Substitutions in a nanobody designed against ATP synthase subunit delta

The target is F0F1 ATP synthase subunit delta from Candidatus Borkfalkia, possibly a single domain of it.

Target sequence: MNTHGEETARVILARKPDADIVEKITAFTHSRGCTKVKYVIDPKIIGGIIIYIGDVIYDGSVRSRLENIKHSL

Starting nanobody, numbered sequentially like the target: QVQLQESGGGLVQPGGSLRLSCAASGSNITIEESGWYRQVPGKERELVATIGADGTTNFADSARGRFTISRGNAKNTVYLQMNNLKPEDTAVYYCWSYYYNGEYEVTWGQGTQVTVSS

Computed backbone of the complex, before any changes:
Amino acid sequence: MNTHGEETARVILARKPDADIVEKITAFTHSRGCTKVKYVIDPKIIGGIIIYIGDVIYDGSVRSRLENIKHSL
Amino acid sequence: QVQLQESGGGLVQPGGSLRLSCAASGSNITIEESGWYRQVPGKERELVATIGADGTTNFADSARGRFTISRGNAKNTVYLQMNNLKPEDTAVYYCWSYYYNGEYEVTWGQGTQVTVSS
Repeated sequence: MNTHGEETARVILARKPDADIVEKITAFTHSRGCTKVKYVIDPKIIGGIIIYIGDVIYDGSVRSRLENIKHSL
Repeated sequence: QVQLQESGGGLVQPGGSLRLSCAASGSNITIEESGWYRQVPGKERELVATIGADGTTNFADSARGRFTISRGNAKNTVYLQMNNLKPEDTAVYYCWSYYYNGEYEVTWGQGTQVTVSS
């Protein structure tokens, strides 16, 4: 069975994301089959946004993809 | 521990209306933003509408002018009023909420089926 009904995305960023960023991350993670996102606010990270979905890591390039997917202006 | 419960889906004729509800269970949650996605069979999920804590709303082009989104008095319930429904609105509708309950999270519900056909 490859349903991801309990799959949680973990999103690490230096500050609380604004609504626009949350919407883009939500659309992205939902399209990957996640049912929950947990945000980890870590002021020590060097990159802007890091997303973990299972073993896959999305680092730094997520903003560009989110803009291409939706509402990038 | 936070769970979302959608309701209000069903079968409706073209041109009809439905009102979807999404209730967040849990105490001491602060909702920052909520919204609706829909899943059309064989297609990617599509954002339908969002509503922020300040009441700012956004809509997909396919929904603009026909749908409205609002929040209930307690702020833990979100409504999607769908008017002038069309067969292409047939989908499973998922609500989601971005909230704080000791940490920032987003959760999705199980979805509610909307079917528009004669």

Every structure and effect described here comes from computational prediction, not measurement.

The starting nanobody is the initial template, and the first candidate makes W96Q+Y104M+E105D in its CDR3 loop. Trp96 rests against the target's helical Glu23 and Thr26. Tyr104 touches the target's Lys16 and pairs backbones with its Tyr39, while Glu105 forms a salt bridge with its Lys36. Predicted binding is much weaker, and no reliable bound arrangement emerges. Losing two aromatic rings and shortening the acid may remove too much contact.

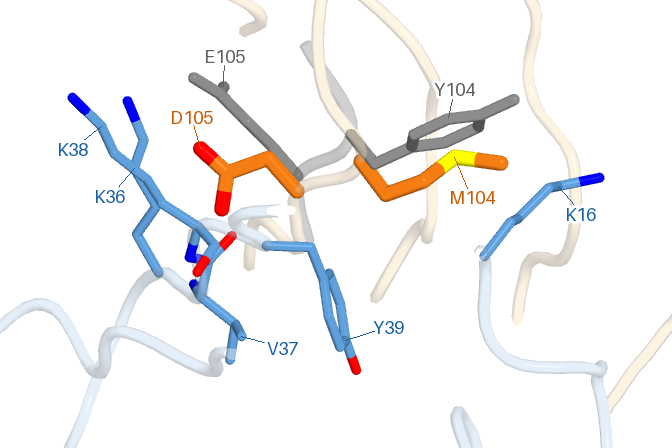
Y104M+E105D, overlaid on the template's pose, near target Lys16, Lys36 and Tyr39, with old side chains gray, new ones orange and target residues blue. These views use one predicted model apiece and draw its polar contacts as dashes; the text counts only contacts that most of the models share.

The next candidate is Y104G+E105P+V106H. Val106 lies against the target's Thr26 and Val37 and hydrogen bonds to the Val37 backbone, so this stretch of CDR3 runs alongside a target strand. The result is far weaker predicted binding, with no dependable pose. Glycine is flexible and proline lacks an amide hydrogen, so both plausibly disfavor strand pairing.

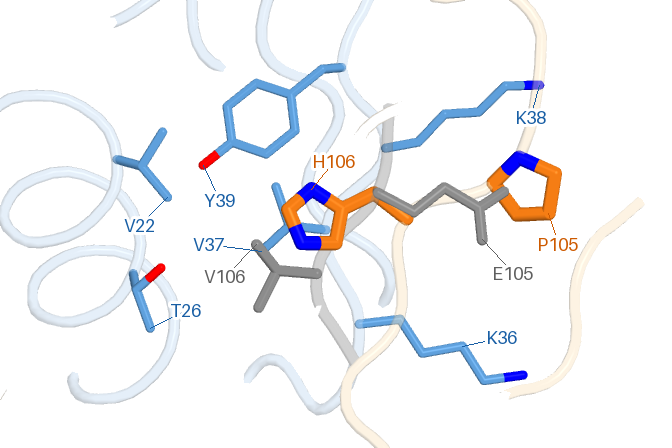
V106H+E105P beside target Thr26, Lys36, Val37 and Lys38.

E103D+V106R changes Glu103, which only grazes the target's Lys38, and Val106, which sits between the target's helix and strand. Predicted binding is again much weaker, and the nanobody's placement is uncertain. A long, charged arginine seems poorly suited to the valine's site, although its effect is not isolated.

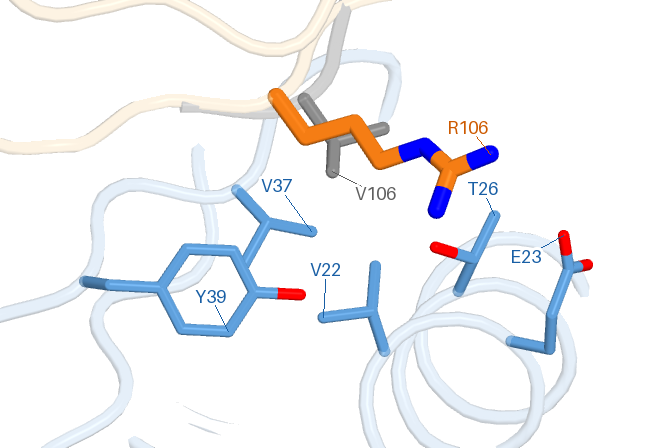
V106R among target Val22, Thr26, Val37 and Tyr39.

In Y98E+E103Y+E105R, the peripheral Glu103 changes along with Tyr98, which contacts the target's Val22 and Tyr39, and Glu105, the partner of its Lys36. This candidate has far weaker predicted binding and no trustworthy pose. It would put an acid on a hydrophobic patch and a positive charge beside two target lysines, and either could be costly.

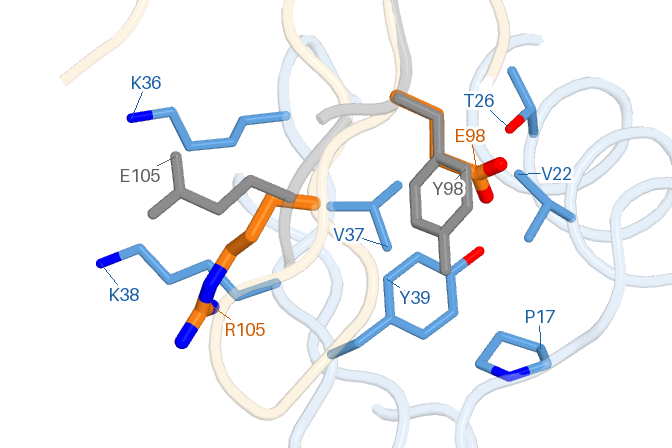
Y98E+E105R, overlaid on the template's pose, near target Val22, Lys36, Lys38 and Tyr39.

E32D+V106R shortens Glu32 in CDR1, which forms a salt bridge with the target's Lys16, and replaces the valine lying on target Thr26 and Val37. Predicted binding is much weaker, with no settled arrangement. Arg106 has now accompanied two large losses, making it the likelier cause.

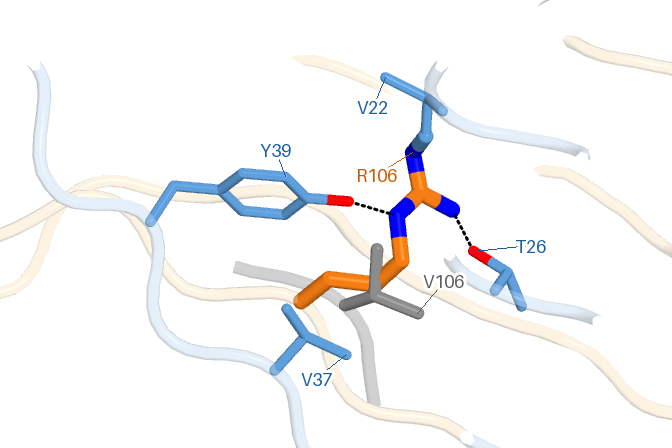
V106R near target Val22, Thr26, Val37 and Tyr39.

E32D+Y98S+Y99A alters the acid paired with the target's Lys16, the ring on its Val22 and Tyr39, and Tyr99, which brushes its Lys36. Much weaker predicted binding follows, without a credible pose. Serine probably leaves the hydrophobic patch uncovered, and aspartate may not reach the lysine.

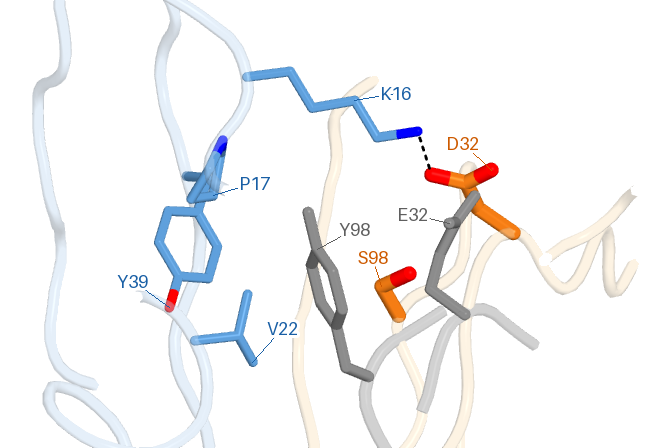
Y98S+E32D beside target Lys16, Pro17, Val22 and Tyr39.

The next pair is E33R+E103G. Glu33 in CDR1 lies against the target's Glu23, bringing two negative charges together, while Glu103 has little contact. Predicted binding is stronger, and this candidate becomes the template. Arg33 forms a salt bridge with target Glu23 and touches target Ala19, the nanobody's Thr50 gains a hydrogen bond to Glu23, and Gly103 makes no lasting contact. Relief of charge repulsion is a likely explanation, though the glycine may contribute.

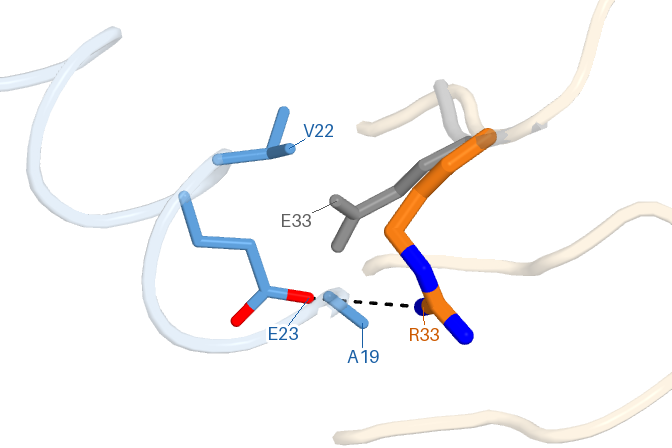
E33R beside target Ala19, Val22 and Glu23.

R33W+N58Y replaces that arginine and Asn58, a CDR2 residue at the fringe of the target's Glu23. Here predicted binding is weaker. Trp33 keeps contact with target Ala19 but not Glu23, and Tyr58 finds no steady partner. The nanobody's Tyr37 loses its hydrogen bond to the Glu23 backbone and gains one to target His30. The bulky rings may be shifting the nanobody on the helix.

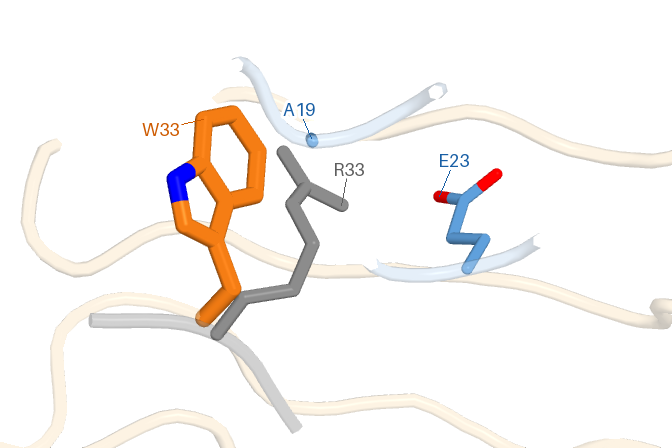
R33W near target Ala19 and Glu23.

N58G+W96F+E105Q changes the marginal Asn58, the tryptophan on the target's Glu23 and Thr26, and the acid paired with its Lys36. Predicted binding is far weaker, and no convincing complex forms. The substitutions in CDR3 look conservative, but a smaller ring covers less helix and a neutral amide cannot make a salt bridge, which may both matter.

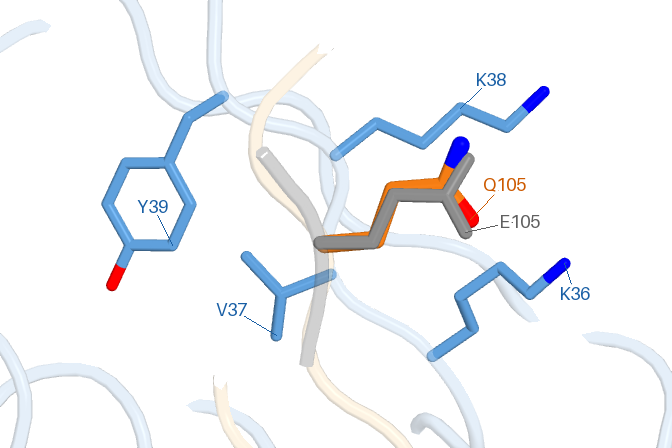
E105Q, overlaid on the template's pose, beside target Lys36, Val37 and Lys38.

Y98G+Y104R+E105P replaces both tyrosines that touch the target's Tyr39, as well as the glutamate facing its Lys36 and Lys38. Once more predicted binding is much weaker, leaving the pose unresolved. Lost aromatic packing, an arginine near target Lys16 and a proline in the paired strand are all possible causes.

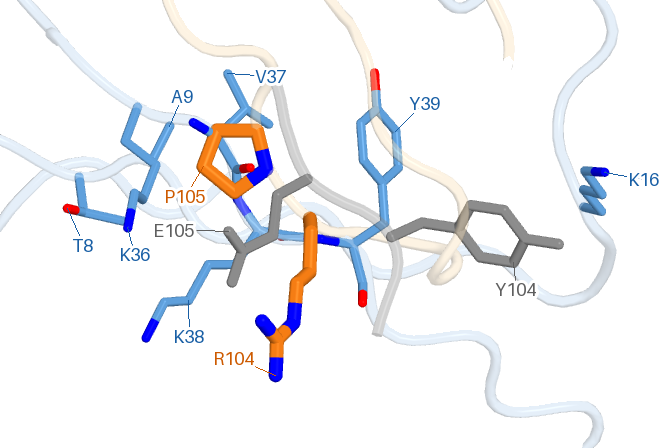
Y104R+E105P, overlaid on the template's pose, near target Lys16, Lys36, Lys38 and Tyr39.

R33L+V106F exchanges the arginine on the target's Ala19 and Glu23 and the valine on its Thr26 and Val37. The pair gives far weaker predicted binding and no reliable placement. Leucine gives up a salt bridge and phenylalanine may crowd the valine's site, but this candidate cannot separate the two.

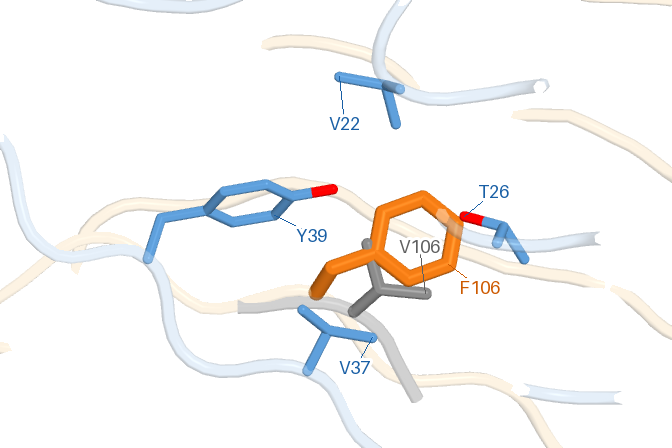
V106F among target Val22, Thr26, Val37 and Tyr39.

Y98F+V106I removes a hydroxyl from the ring on the target's Val22 and Tyr39 and adds one carbon to the valine on its Thr26 and Val37. Predicted binding is much weaker, and the bound arrangement is uncertain. Such a large effect from modest changes suggests that at least one site has strict requirements.

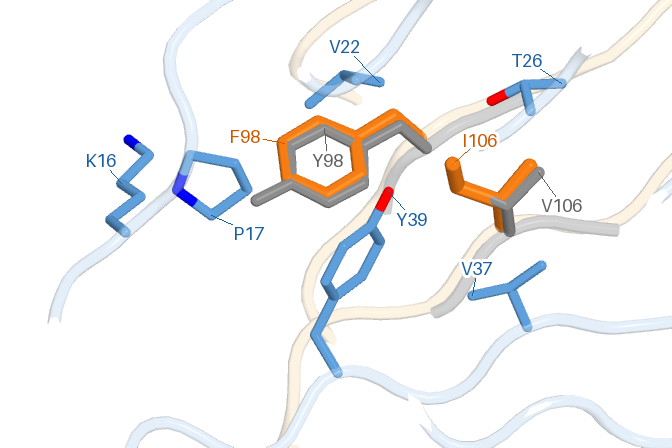
V106I+Y98F near target Val22, Thr26, Val37 and Tyr39.

I29F+Y98F combines the same change at Tyr98 with one at Ile29, a CDR1 residue with no regular target contact. Stronger predicted binding makes this the new template. Phe98 retains the target's Val22 and Tyr39 and adds its Pro17, so a wholly nonpolar ring appears to suit this patch. Phe29 has no steady contact but could act indirectly. The comparison points to Ile106 as the problem in the preceding candidate.

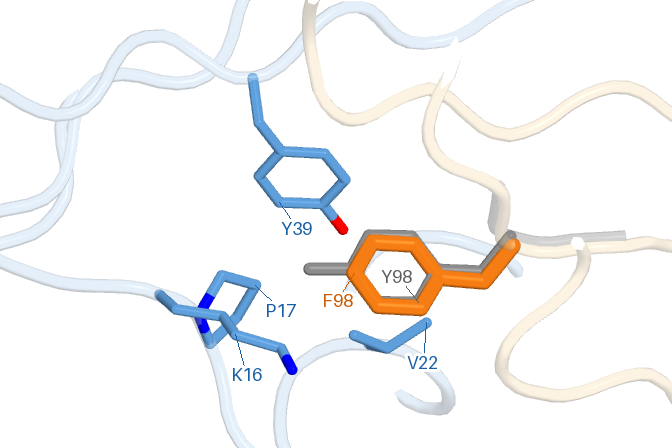
Y98F beside target Pro17, Val22 and Tyr39.

W96V+E105W+V106L changes the residues lying on the target's Val22-to-Thr26 helical stretch and its Lys36-to-Lys38 strand. Predicted binding is far weaker. Leu106 preserves the valine's contacts, but Val96 scarcely reaches target Thr26, and Trp105 touches target Lys38 without any salt bridge. The nanobody's Tyr37, Thr50 and Tyr94 also lose helix contacts, suggesting a generally looser fit.

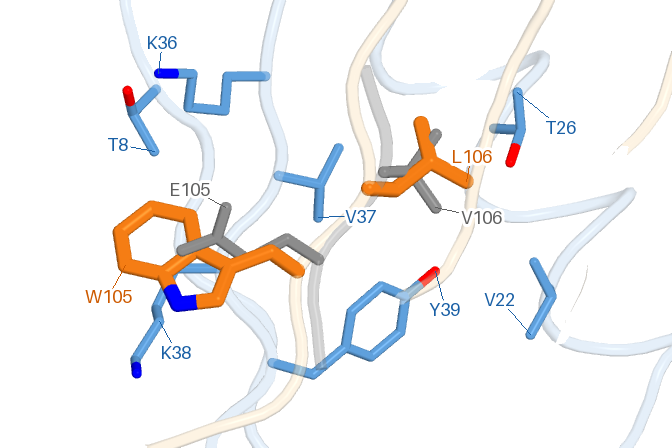
V106L+E105W near target Thr26, Lys36, Val37 and Lys38.

R33K+N58Y+T107A replaces the arginine paired with the target's Glu23, the peripheral Asn58, and Thr107, which hydrogen bonds to the backbone of target Thr35. This combination has much weaker predicted binding. Lys33 touches target Ala19 but makes no salt bridge, despite its charge. Tyr58 again lacks a partner, Ala107 loses the hydrogen bond, and the nanobody's Tyr37 loses packing on the helix. The cost may be shared among these changes.

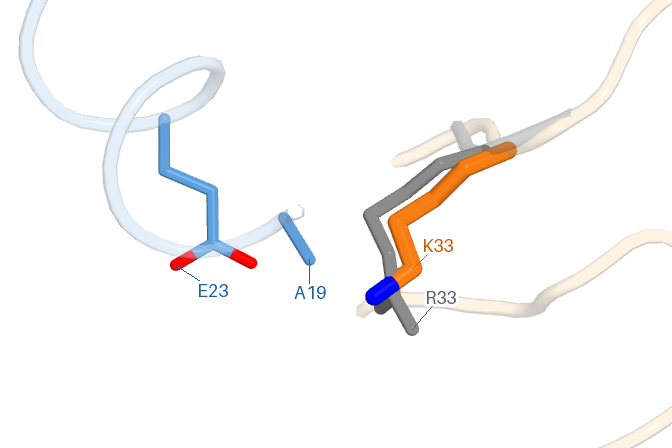
R33K near target Ala19 and Glu23.

R33L+G52K+T56V changes the arginine on the target's Ala19 and Glu23, together with two CDR2 residues that have no steady contacts. Predicted binding is stronger, and the candidate takes over as template. Leu33 sits on target Ala19 and Val22, Lys52 just reaches Ala19, and Val56 has no regular partner. Both the salt bridge and the nanobody's Thr50 hydrogen bond to Glu23 disappear. Nonpolar packing may compensate, though no substitution is isolated. The result also implicates Phe106 in the earlier loss with R33L+V106F.

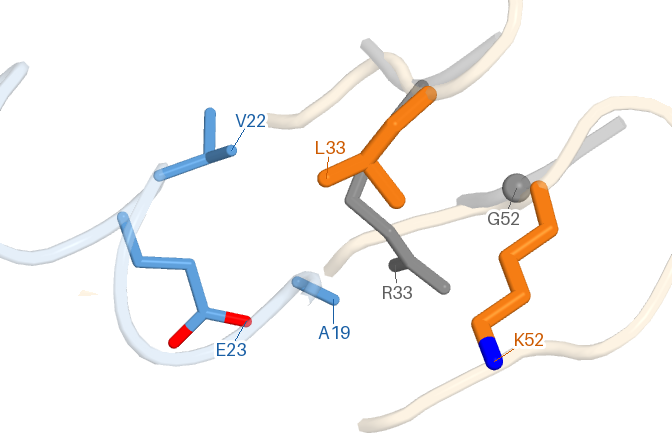
R33L+G52K beside target Ala19, Val22 and Glu23.

G103Q+V106T restores a side chain at the noncontacting Gly103 and makes the valine on the target's Thr26 and Val37 more polar. Predicted binding is essentially unchanged, so the template stays. Gln103 skims target Lys38, while Thr106 keeps the valine's contacts and adds a hydrogen bond to target Tyr39. Threonine closely matches valine in shape, whereas every larger residue tried here accompanies a loss, suggesting that size matters more than strict hydrophobicity.

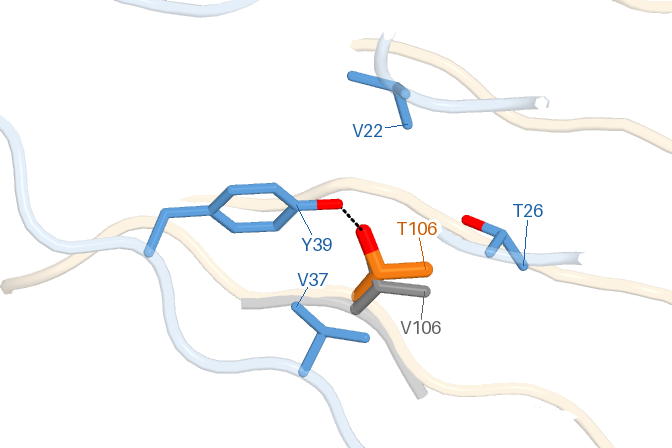
V106T among target Val22, Thr26, Val37 and Tyr39.

N58K+W96Q+Y99W alters Asn58 and Tyr99, which lightly touch the target's Glu23 and Lys36 respectively, and Trp96, which spans its Val22, Glu23 and Thr26. Predicted binding is weaker. Lys58 forms salt bridges with target Asp20 and Glu23, Gln96 hydrogen bonds to target Thr26, and Trp99 has no lasting contact. The nanobody's Glu105 loses its bridge to Lys36. The new polar links apparently fail to make up for this and the missing tryptophan packing.

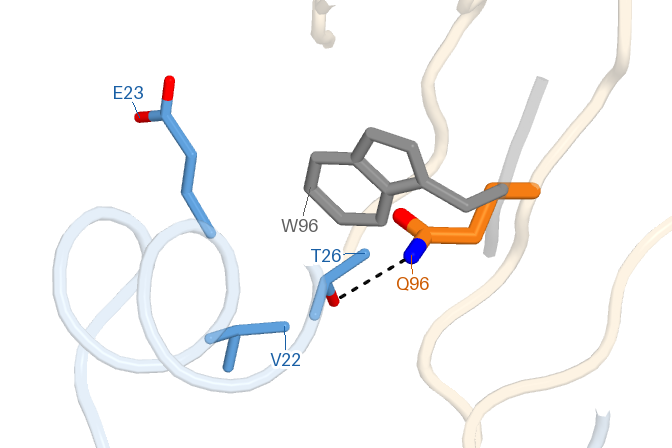
W96Q beside target Val22, Glu23 and Thr26.

The best design is therefore the template carrying I29F+E33L+G52K+T56V+Y98F+E103G relative to the start. Its predicted binding is much stronger than that of the starting nanobody, although the modelled interface is only moderately certain.

Final sequence: QVQLQESGGGLVQPGGSLRLSCAASGSNFTIELSGWYRQVPGKERELVATIKADGVTNFADSARGRFTISRGNAKNTVYLQMNNLKPEDTAVYYCWSFYYNGGYEVTWGQGTQVTVSS

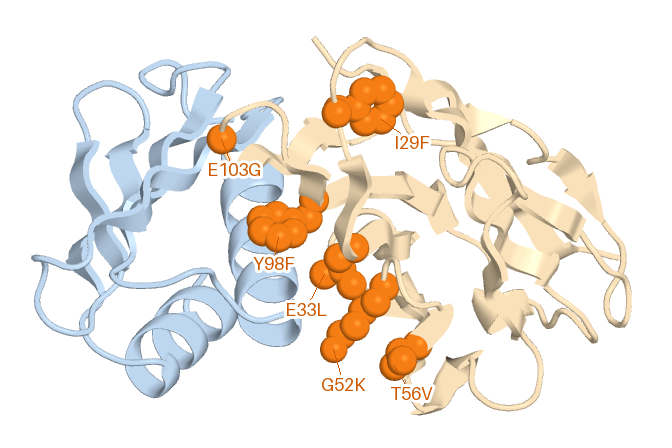
The final complex, with the target pale blue, the nanobody pale orange and side chains that differ from the start as orange spheres.

The predictions favor a binder that pairs CDR3 with the target's strand while covering the adjacent helix. Along the strand, they favor Tyr104 against target Lys16 and Tyr39, Glu105 facing target Lys36 and Lys38, a small branched valine or threonine at 106, and Thr107 bonded to the target's Thr35 backbone. Across the helix, they favor a broad Trp96 and an aromatic ring at 98, with phenylalanine reaching target Pro17. Position 33 fares best as leucine on target Ala19 and Val22, with arginine also appearing preferable to an acid. Glu32 keeps its bridge to target Lys16, and the framework residues Tyr37, Arg45, Tyr94 and Trp108, never varied, hold the helix around target Thr26 to His30.

The predictions disfavor anything larger than valine at 106, smaller residues at 96, loss of the rings at 98 and 104, replacement of Glu105, and a negative charge at 33 beside target Glu23. Because every candidate changes several residues, these preferences remain inferences from combinations.